Mutations in a minibinder against endoribonuclease YoeB

The target is the bacterial endoribonuclease YoeB: MTVDNEPAQDRAMLRKLNRLIEDIRRHGNAEGIGKPEPLRQNLSGWWSRRIDHEHRIVYRADDSSVIAIACGGHYE

The starting binder is: MKEVKPISEEEAVRLFRKAFLKGYPVRINPKEELNKIVYIIEYERDGKPYALLLVQDENYNFLFALEIEL

Here is the predicted structure of the unmutated complex.
Amino acid sequence: MTVDNEPAQDRAMLRKLNRLIEDIRRHGNAEGIGKPEPLRQNLSGWWSRRIDHEHRIVYRADDSSVIAIACGGHYE
Amino acid sequence: MKEVKPISEEEAVRLFRKAFLKGYPVRINPKEELNKIVYIIEYERDGKPYALLLVQDENYNFLFALEIEL
Repeated sequence: MTVDNEPAQDRAMLRKLNRLIEDIRRHGNAEGIGKPEPLRQNLSGWWSRRIDHEHRIVYRADDSSVIAIACGGHYE
Repeated sequence: MKEVKPISEEEAVRLFRKAFLKGYPVRINPKEELNKIVYIIEYERDGKPYALLLVQDENYNFLFALEIEL
């Protein structure tokens, strides 16, 4: 597989995020897939999980919502 | 009145991935009483602020998406 279709990559990213979000909702911040790790210092209260080998999410969940930010590909 | 623009699944997923990977935060507000999972991401395009609402059912199947100029 030498070239991925851009729509397929778009869908794959969403599917990976959906898995993580569902797992966070079911098990909370600290336990689940993607090797949850708490962040320190100025990001205390936030967590990180792997979404794939290139990206992680930094996230915080409460009773009613999750906020997630992608990290990894820092080439903007 | 700001415009609300329905967009296709393919366009919504493309816009979502682009904004998300740029580091814009996504807010996930499950509507359990309505069996929907809503992703909300705000971003700028051409100096103007937008919000994308990506609405999925409880199994994460696509239902509809809107882009709203803020």

All structures and outcomes here are computed predictions, untested by experiment.

1. Binder Phe16 rests against target Leu14 and Leu17, and Leu21, on the same binder helix, against target Met13 and His55. Is Phe16Tyr with Leu21Tyr harmful or helpful? Result: Very harmful, by prediction, so the starting design remains the running best. No reliable pose emerges. Burying hydroxyl groups against a largely nonpolar surface may be costly, though neither mutation can be blamed alone.

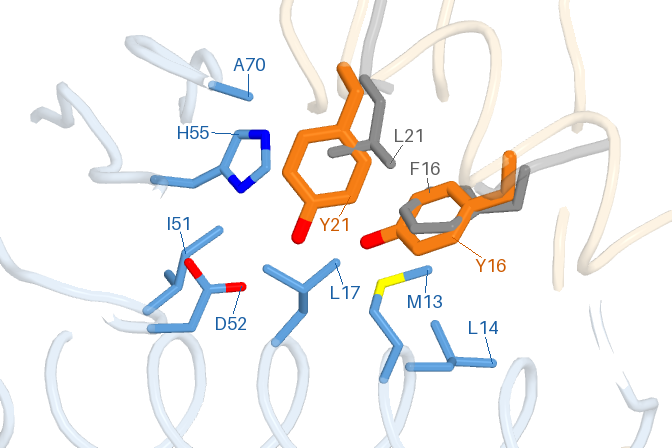
Binder Phe16Tyr and Leu21Tyr near target Met13, Leu14, Leu17 and His55, with old side chains gray, new ones orange and target residues blue. These views use one predicted model apiece and draw its polar contacts as dashes; some don't hold up in repeat predictions, and the text doesn't count them.

2. Binder Phe16 touches target Leu14 and Leu17. The binder's strand residue Ile28 touches target Ile21 and pairs backbones with target Val66, while its loop residue Tyr60 meets target Asn18 and Glu22. Do Phe16Ile, Ile28Asn and Tyr60Asn together raise binding? Result: They don't; they sharply lower predicted binding. The candidate cannot be placed with confidence, perhaps because so much nonpolar surface is removed.

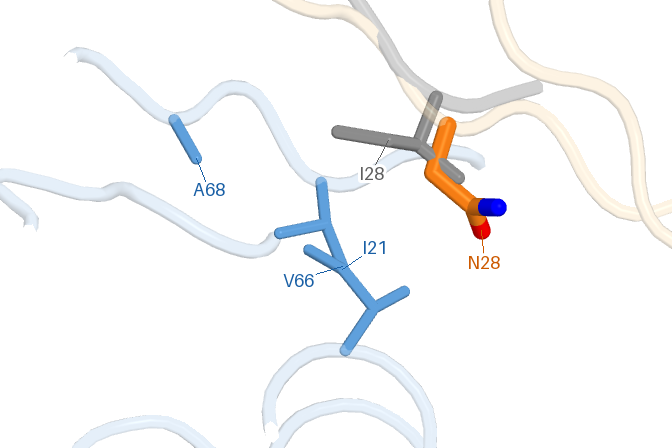
Binder Ile28Asn near target Ile21, Val66 and Ala68.

3. Arg27, on the binder's pairing strand, only grazes target Val66 and Ile67. Does Arg27Phe damage binding? Result: It doesn't; predicted binding improves, and this candidate becomes the running best. Phe27 lies against target Ile67, although binder Glu9 loses its salt bridge to target Arg11. An aromatic ring probably suits this nonpolar patch better than a charge.

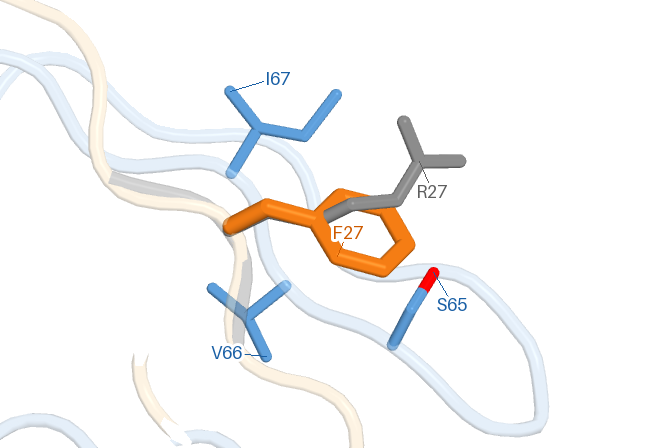
Binder Arg27Phe near target Ser65, Val66 and Ile67.

4. Binder Tyr60 leans on target Asn18 and hydrogen-bonds to target Glu22. Is Tyr60Arg harmful or helpful? Result: Very harmful, the prediction suggests. Arg60 still touches Asn18 and forms a salt bridge with Glu22, but among other changes binder Val13 loses target Arg11 and Leu14. A flexible, charged side chain may be a poor substitute for the ring's flat packing surface.

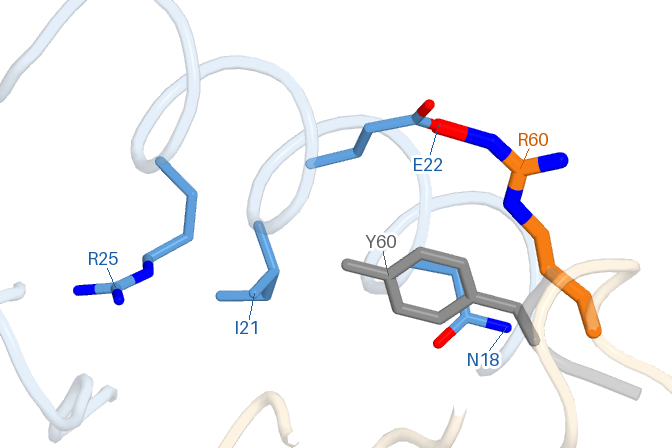
Binder Tyr60Arg near target Asn18, Ile21, Glu22 and Arg25.

5. The running best still has Tyr60 against target Asn18 and Glu22. Does Tyr60Lys raise binding? Result: It doesn't; it lowers modelled binding. Lys60 also touches Asn18 and pairs its charge with Glu22, and binder Val13 again loses target Arg11 and Leu14. Both positive replacements fall short, suggesting that tyrosine's shape matters more here than a complementary charge.

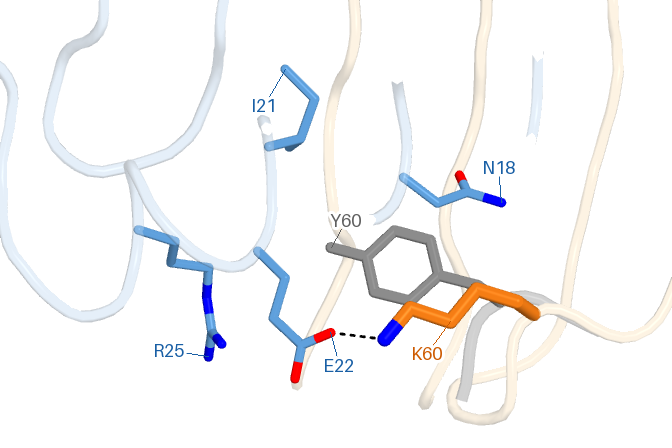
Binder Tyr60Lys near target Asn18, Ile21, Glu22 and Arg25.

6. On the binder helix, Val13 meets target Asp10, Arg11 and Leu14. Binder Phe20 sits among target Met13, Leu17, Ile69 and Ala70, and the binder's strand residue Leu54 brushes target Leu14. Do Val13Asn, Phe20Ser and Leu54Val damage binding? Result: They do; predicted binding suffers badly. No dependable pose is found. Removing the Phe20 ring plausibly leaves a hydrophobic hollow unfilled, but the other mutations may contribute.

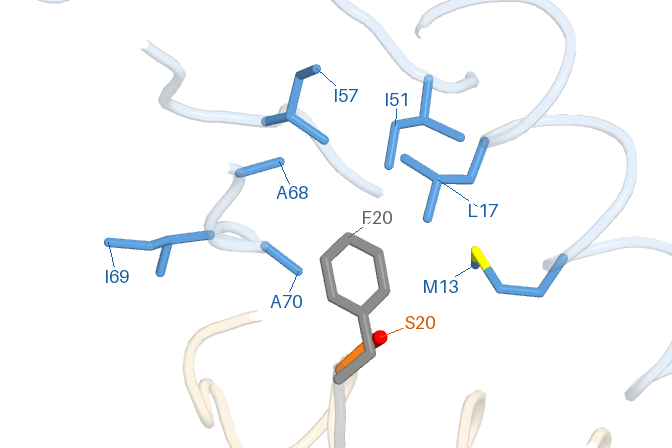
Binder Phe20Ser, overlaid on the earlier pose, near target Met13, Leu17, Ile69 and Ala70.

7. The binder's helix residue Arg17 touches target Gln9, Asp10 and Met13, forming a salt bridge with Asp10. Its strand residue Asn29 just reaches target Ser64. Is Arg17Ser with Asn29Ile harmful or helpful? Result: Very helpful, by prediction, and both join the running best. Ser17 hydrogen-bonds to target Asp10, while Ile29 lightly touches target Ser64 and Ser65. Binder Glu32 and Glu58 gain salt bridges to target Arg25. A smaller helix residue and a strand-favoring isoleucine may let the binder settle better, though their contributions cannot be separated.

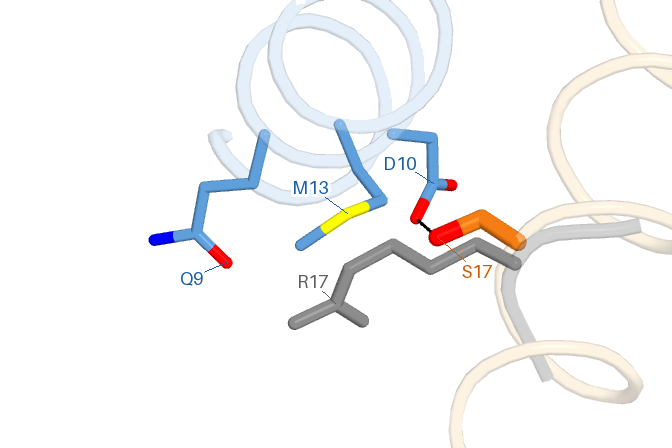
Binder Arg17Ser near target Gln9, Asp10 and Met13.

8. The binder's helix residue Glu10 skims target Pro7 and Arg11, and its loop residue Glu32 forms a salt bridge with target Arg25. Do Glu10Asp and Glu32Lys raise binding? Result: They don't; computed binding is about flat, and neither is kept. Asp10 gains a salt bridge to target Arg11, while Lys32 makes no lasting contact. The changes may offset each other, or both may matter little.

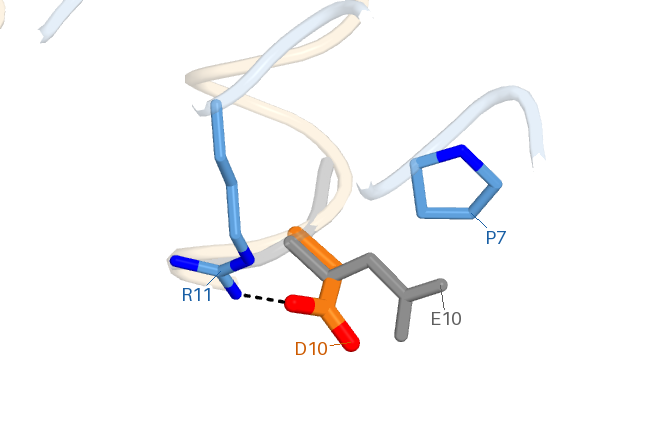
Binder Glu10Asp near target Pro7 and Arg11.

9. Binder Phe16 covers target Leu14 and Leu17, and the binder's loop residue Pro25 rests on target Ile69. Do Phe16Val and Pro25Met damage binding? Result: They do; expected binding suffers greatly. There is no trustworthy pose to inspect. Valine may be too short to reach the leucines, and losing proline may loosen the loop.

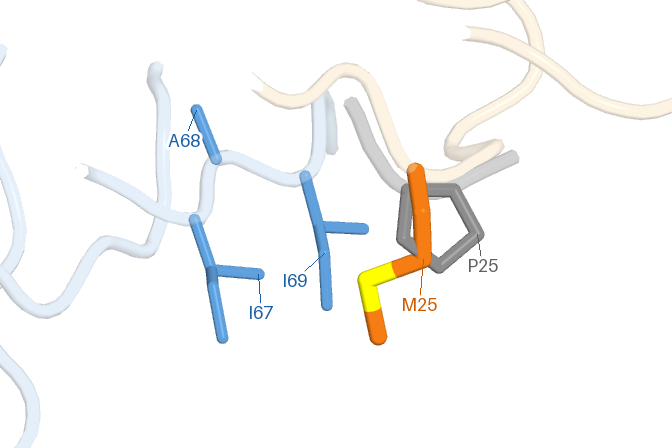
Binder Pro25Met, overlaid on the earlier pose, near target Ile67, Ala68 and Ile69.

10. Binder Phe20 now contacts target Met13, Leu17, Ile51 and Ala70. Binder Ile28 contacts target Ile21 and Val66, and binder Leu54 grazes target Leu14. Are Phe20Ile, Ile28Leu and Leu54Asn harmful or helpful? Result: Very harmful, as modelled. The binder's placement becomes uncertain. Positions 20 and 28 stay hydrophobic, so side-chain shape may matter, or polar Asn54 may unsettle the binder's own sheet.

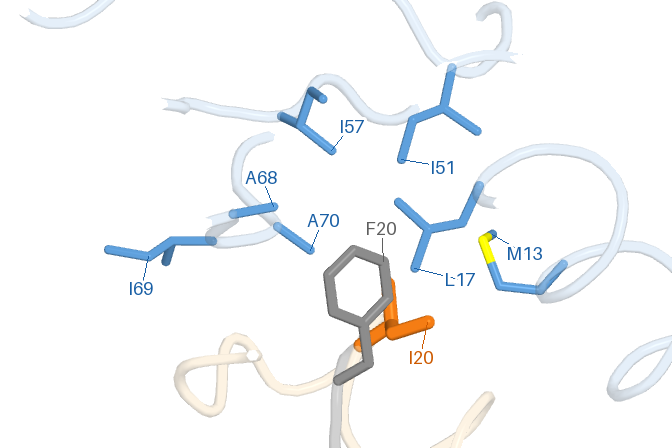
Binder Phe20Ile, overlaid on the earlier pose, near target Met13, Leu17, Ile51 and Ala70.

11. Binder Ile28 nestles against target Ile21 and Val66, pairing backbones with the latter, while binder Leu54 hardly reaches target Leu14. Do Ile28Thr and Leu54Tyr raise binding? Result: They don't; predicted binding falls steeply. Thr28 keeps those contacts and adds a hydrogen bond to the Val66 backbone. Tyr54 presses on target Leu14, which binder Tyr39 no longer touches, and binder Pro30 and Glu32 lose their interactions with target Arg25. A polar group in a nonpolar site, crowding by the new ring, or both could be responsible.

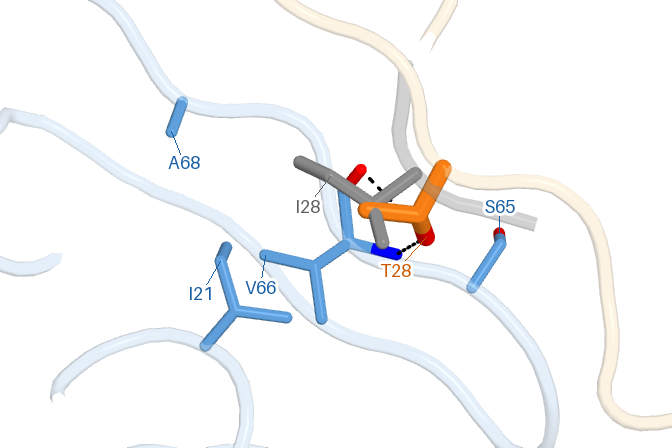
Binder Ile28Thr near target Ile21, Ser65, Val66 and Ala68.

12. Tyr39, in the binder's sheet, lies against target Leu14 and Asn18 and hydrogen-bonds to the latter. Does Tyr39Trp damage binding? Result: It does; computed binding suffers severely. Trp39 touches target Leu14, Leu17 and Ile21 but gives up Asn18, and binder Glu58 loses its salt bridge to target Arg25. The bulkier ring probably fits less well, and it lacks tyrosine's hydroxyl.

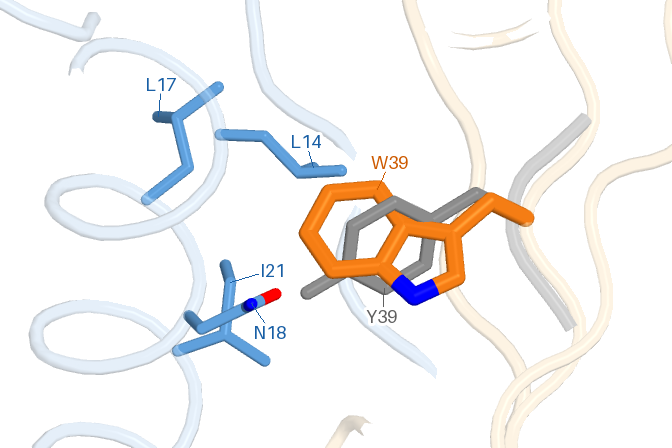
Binder Tyr39Trp near target Leu14, Leu17, Asn18 and Ile21.

13. Binder Glu32 forms a salt bridge with target Arg25. Is Glu32Lys alone harmful or helpful? Result: Neither, the prediction suggests, and the running best stands. Lys32 puts a positive charge near Arg25, and binder Phe20 loses target Ile51. That charge reversal is tolerated implies this salt bridge contributes little.

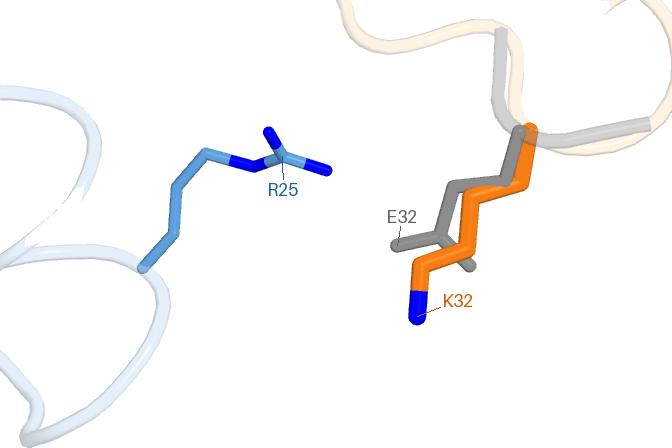
Binder Glu32Lys near target Arg25.

14. On the binder helix, Leu15 has no persistent target contact and Ser17 hydrogen-bonds to target Asp10. Binder Ile29 brushes target Ser64 and Ser65. Do Leu15Ile, Ser17Arg and Ile29Pro raise binding? Result: They don't; they lower predicted binding. Arg17 regains target Gln9, Met13 and the Asp10 salt bridge. Binder Pro29 makes a backbone hydrogen bond to target Arg25, but binder Pro30, Glu32 and Glu58 lose their hold on that arginine. Replacing both mutations from candidate 7 may undo their benefit, and proline may distort the strand.

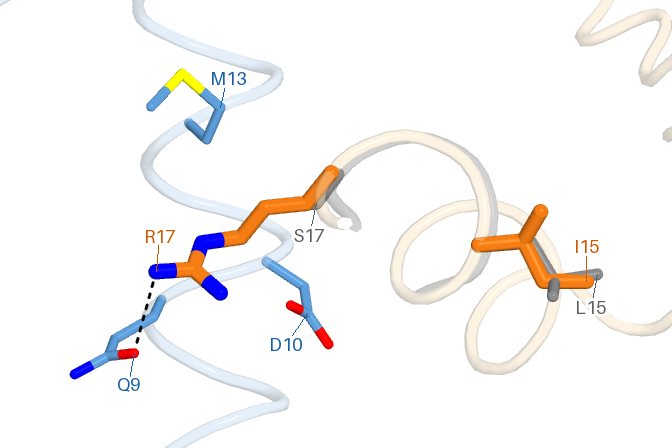
Binder Ser17Arg and Leu15Ile, shown with target Gln9, Asp10 and Met13.

15. Binder Ser17 touches target Asp10, binder Phe20 sits among target Met13, Leu17, Ile51 and Ala70, and binder Val26 pairs backbones with target Ala68. Do Ser17Lys, Phe20Trp and Val26Glu damage binding? Result: They do; modelled binding suffers heavily. The binder shifts, with Lys17 forming a salt bridge to target Asp10 and Trp20 meeting target Met13, Ile51 and His55. Binder Glu26 loses the backbone pairing, and binder Phe27 leaves target Ile67. An oversized ring or a charge on the pairing strand could each pry the interface apart.

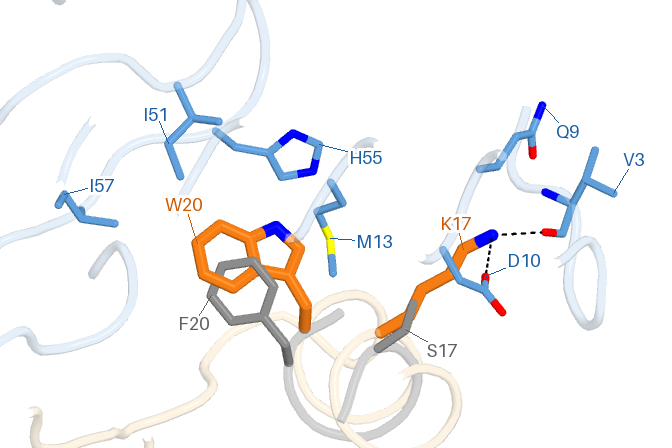
Binder Phe20Trp and Ser17Lys, with the old binder overlaid on the new pose, near target Asp10, Met13, Ile51 and His55.

16. In the binder's strands, Pro30 rests on target Arg25 and Gln56 hydrogen-bonds to target Asn18. Its loop residue Glu58 forms a salt bridge with target Arg25. Are Pro30Phe, Gln56Leu and Glu58Lys harmful or helpful? Result: Helpful, by prediction, and all three are kept. Phe30 contacts target Arg25, Ser65 and Val66 and pairs backbones with Val66. Leu56 only skims target Asn18, and Lys58 makes a backbone hydrogen bond to target Arg25. The strand pairing slides by two residues, so binder Val26 and Ile28 now partner target Ala70 and Ala68. Replacing proline supplies a backbone NH that may help extend the pairing, though no candidate isolates this mutation.

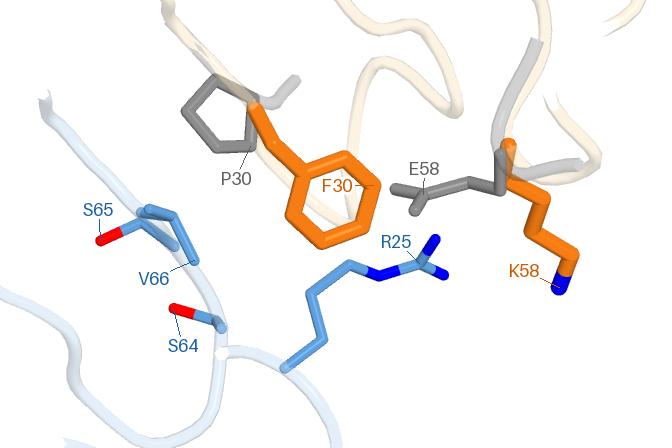
Binder Pro30Phe and Glu58Lys, with the old binder overlaid on the new pose, near target Arg25, Ser64, Ser65 and Val66.

The best design overall is candidate 16, carrying Arg17Ser, Arg27Phe, Asn29Ile, Pro30Phe, Gln56Leu and Glu58Lys. Its interface is confidently modelled, and it is predicted to bind far better than the start.

Its sequence is: MKEVKPISEEEAVRLFSKAFLKGYPVFIIFKEELNKIVYIIEYERDGKPYALLLVLDKNYNFLFALEIEL

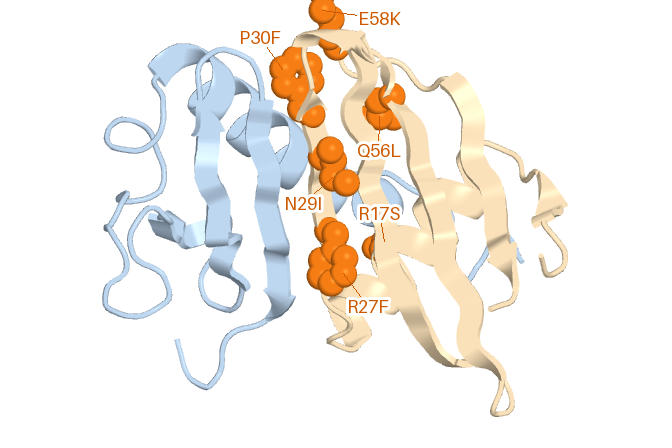
The final complex, with the target pale blue, the binder pale orange and side chains that differ from the start as orange spheres.

The predictions favor a binder that covers the nonpolar face of the target's helix and pairs a strand with target residues 66 to 70. On the binder helix, they favor Phe16 against target Leu14 and Leu17, and Phe20 against target Met13, His55, Ala70 and Cys71. Small Ser17 does well in combination with Ile29. Along the binder strand, they favor a hydrophobic run of Val26, Phe27, Ile28, Ile29 and Phe30. Binder positions 39 and 60 do best as tyrosines, whose rings supply packing and whose hydroxyls can bond to target Asn18 and Glu22.

The predictions disfavor tryptophan at binder position 39 and arginine or lysine at 60. Every candidate that replaces binder Phe16, Phe20 or Ile28 fares far worse, and those adding a polar residue or proline to the pairing strand also lose ground, although all of these carry several mutations. Salt bridges appear to be a poor guide here, and the predictions favor preserving close packing and backbone pairing over gaining a charge pair.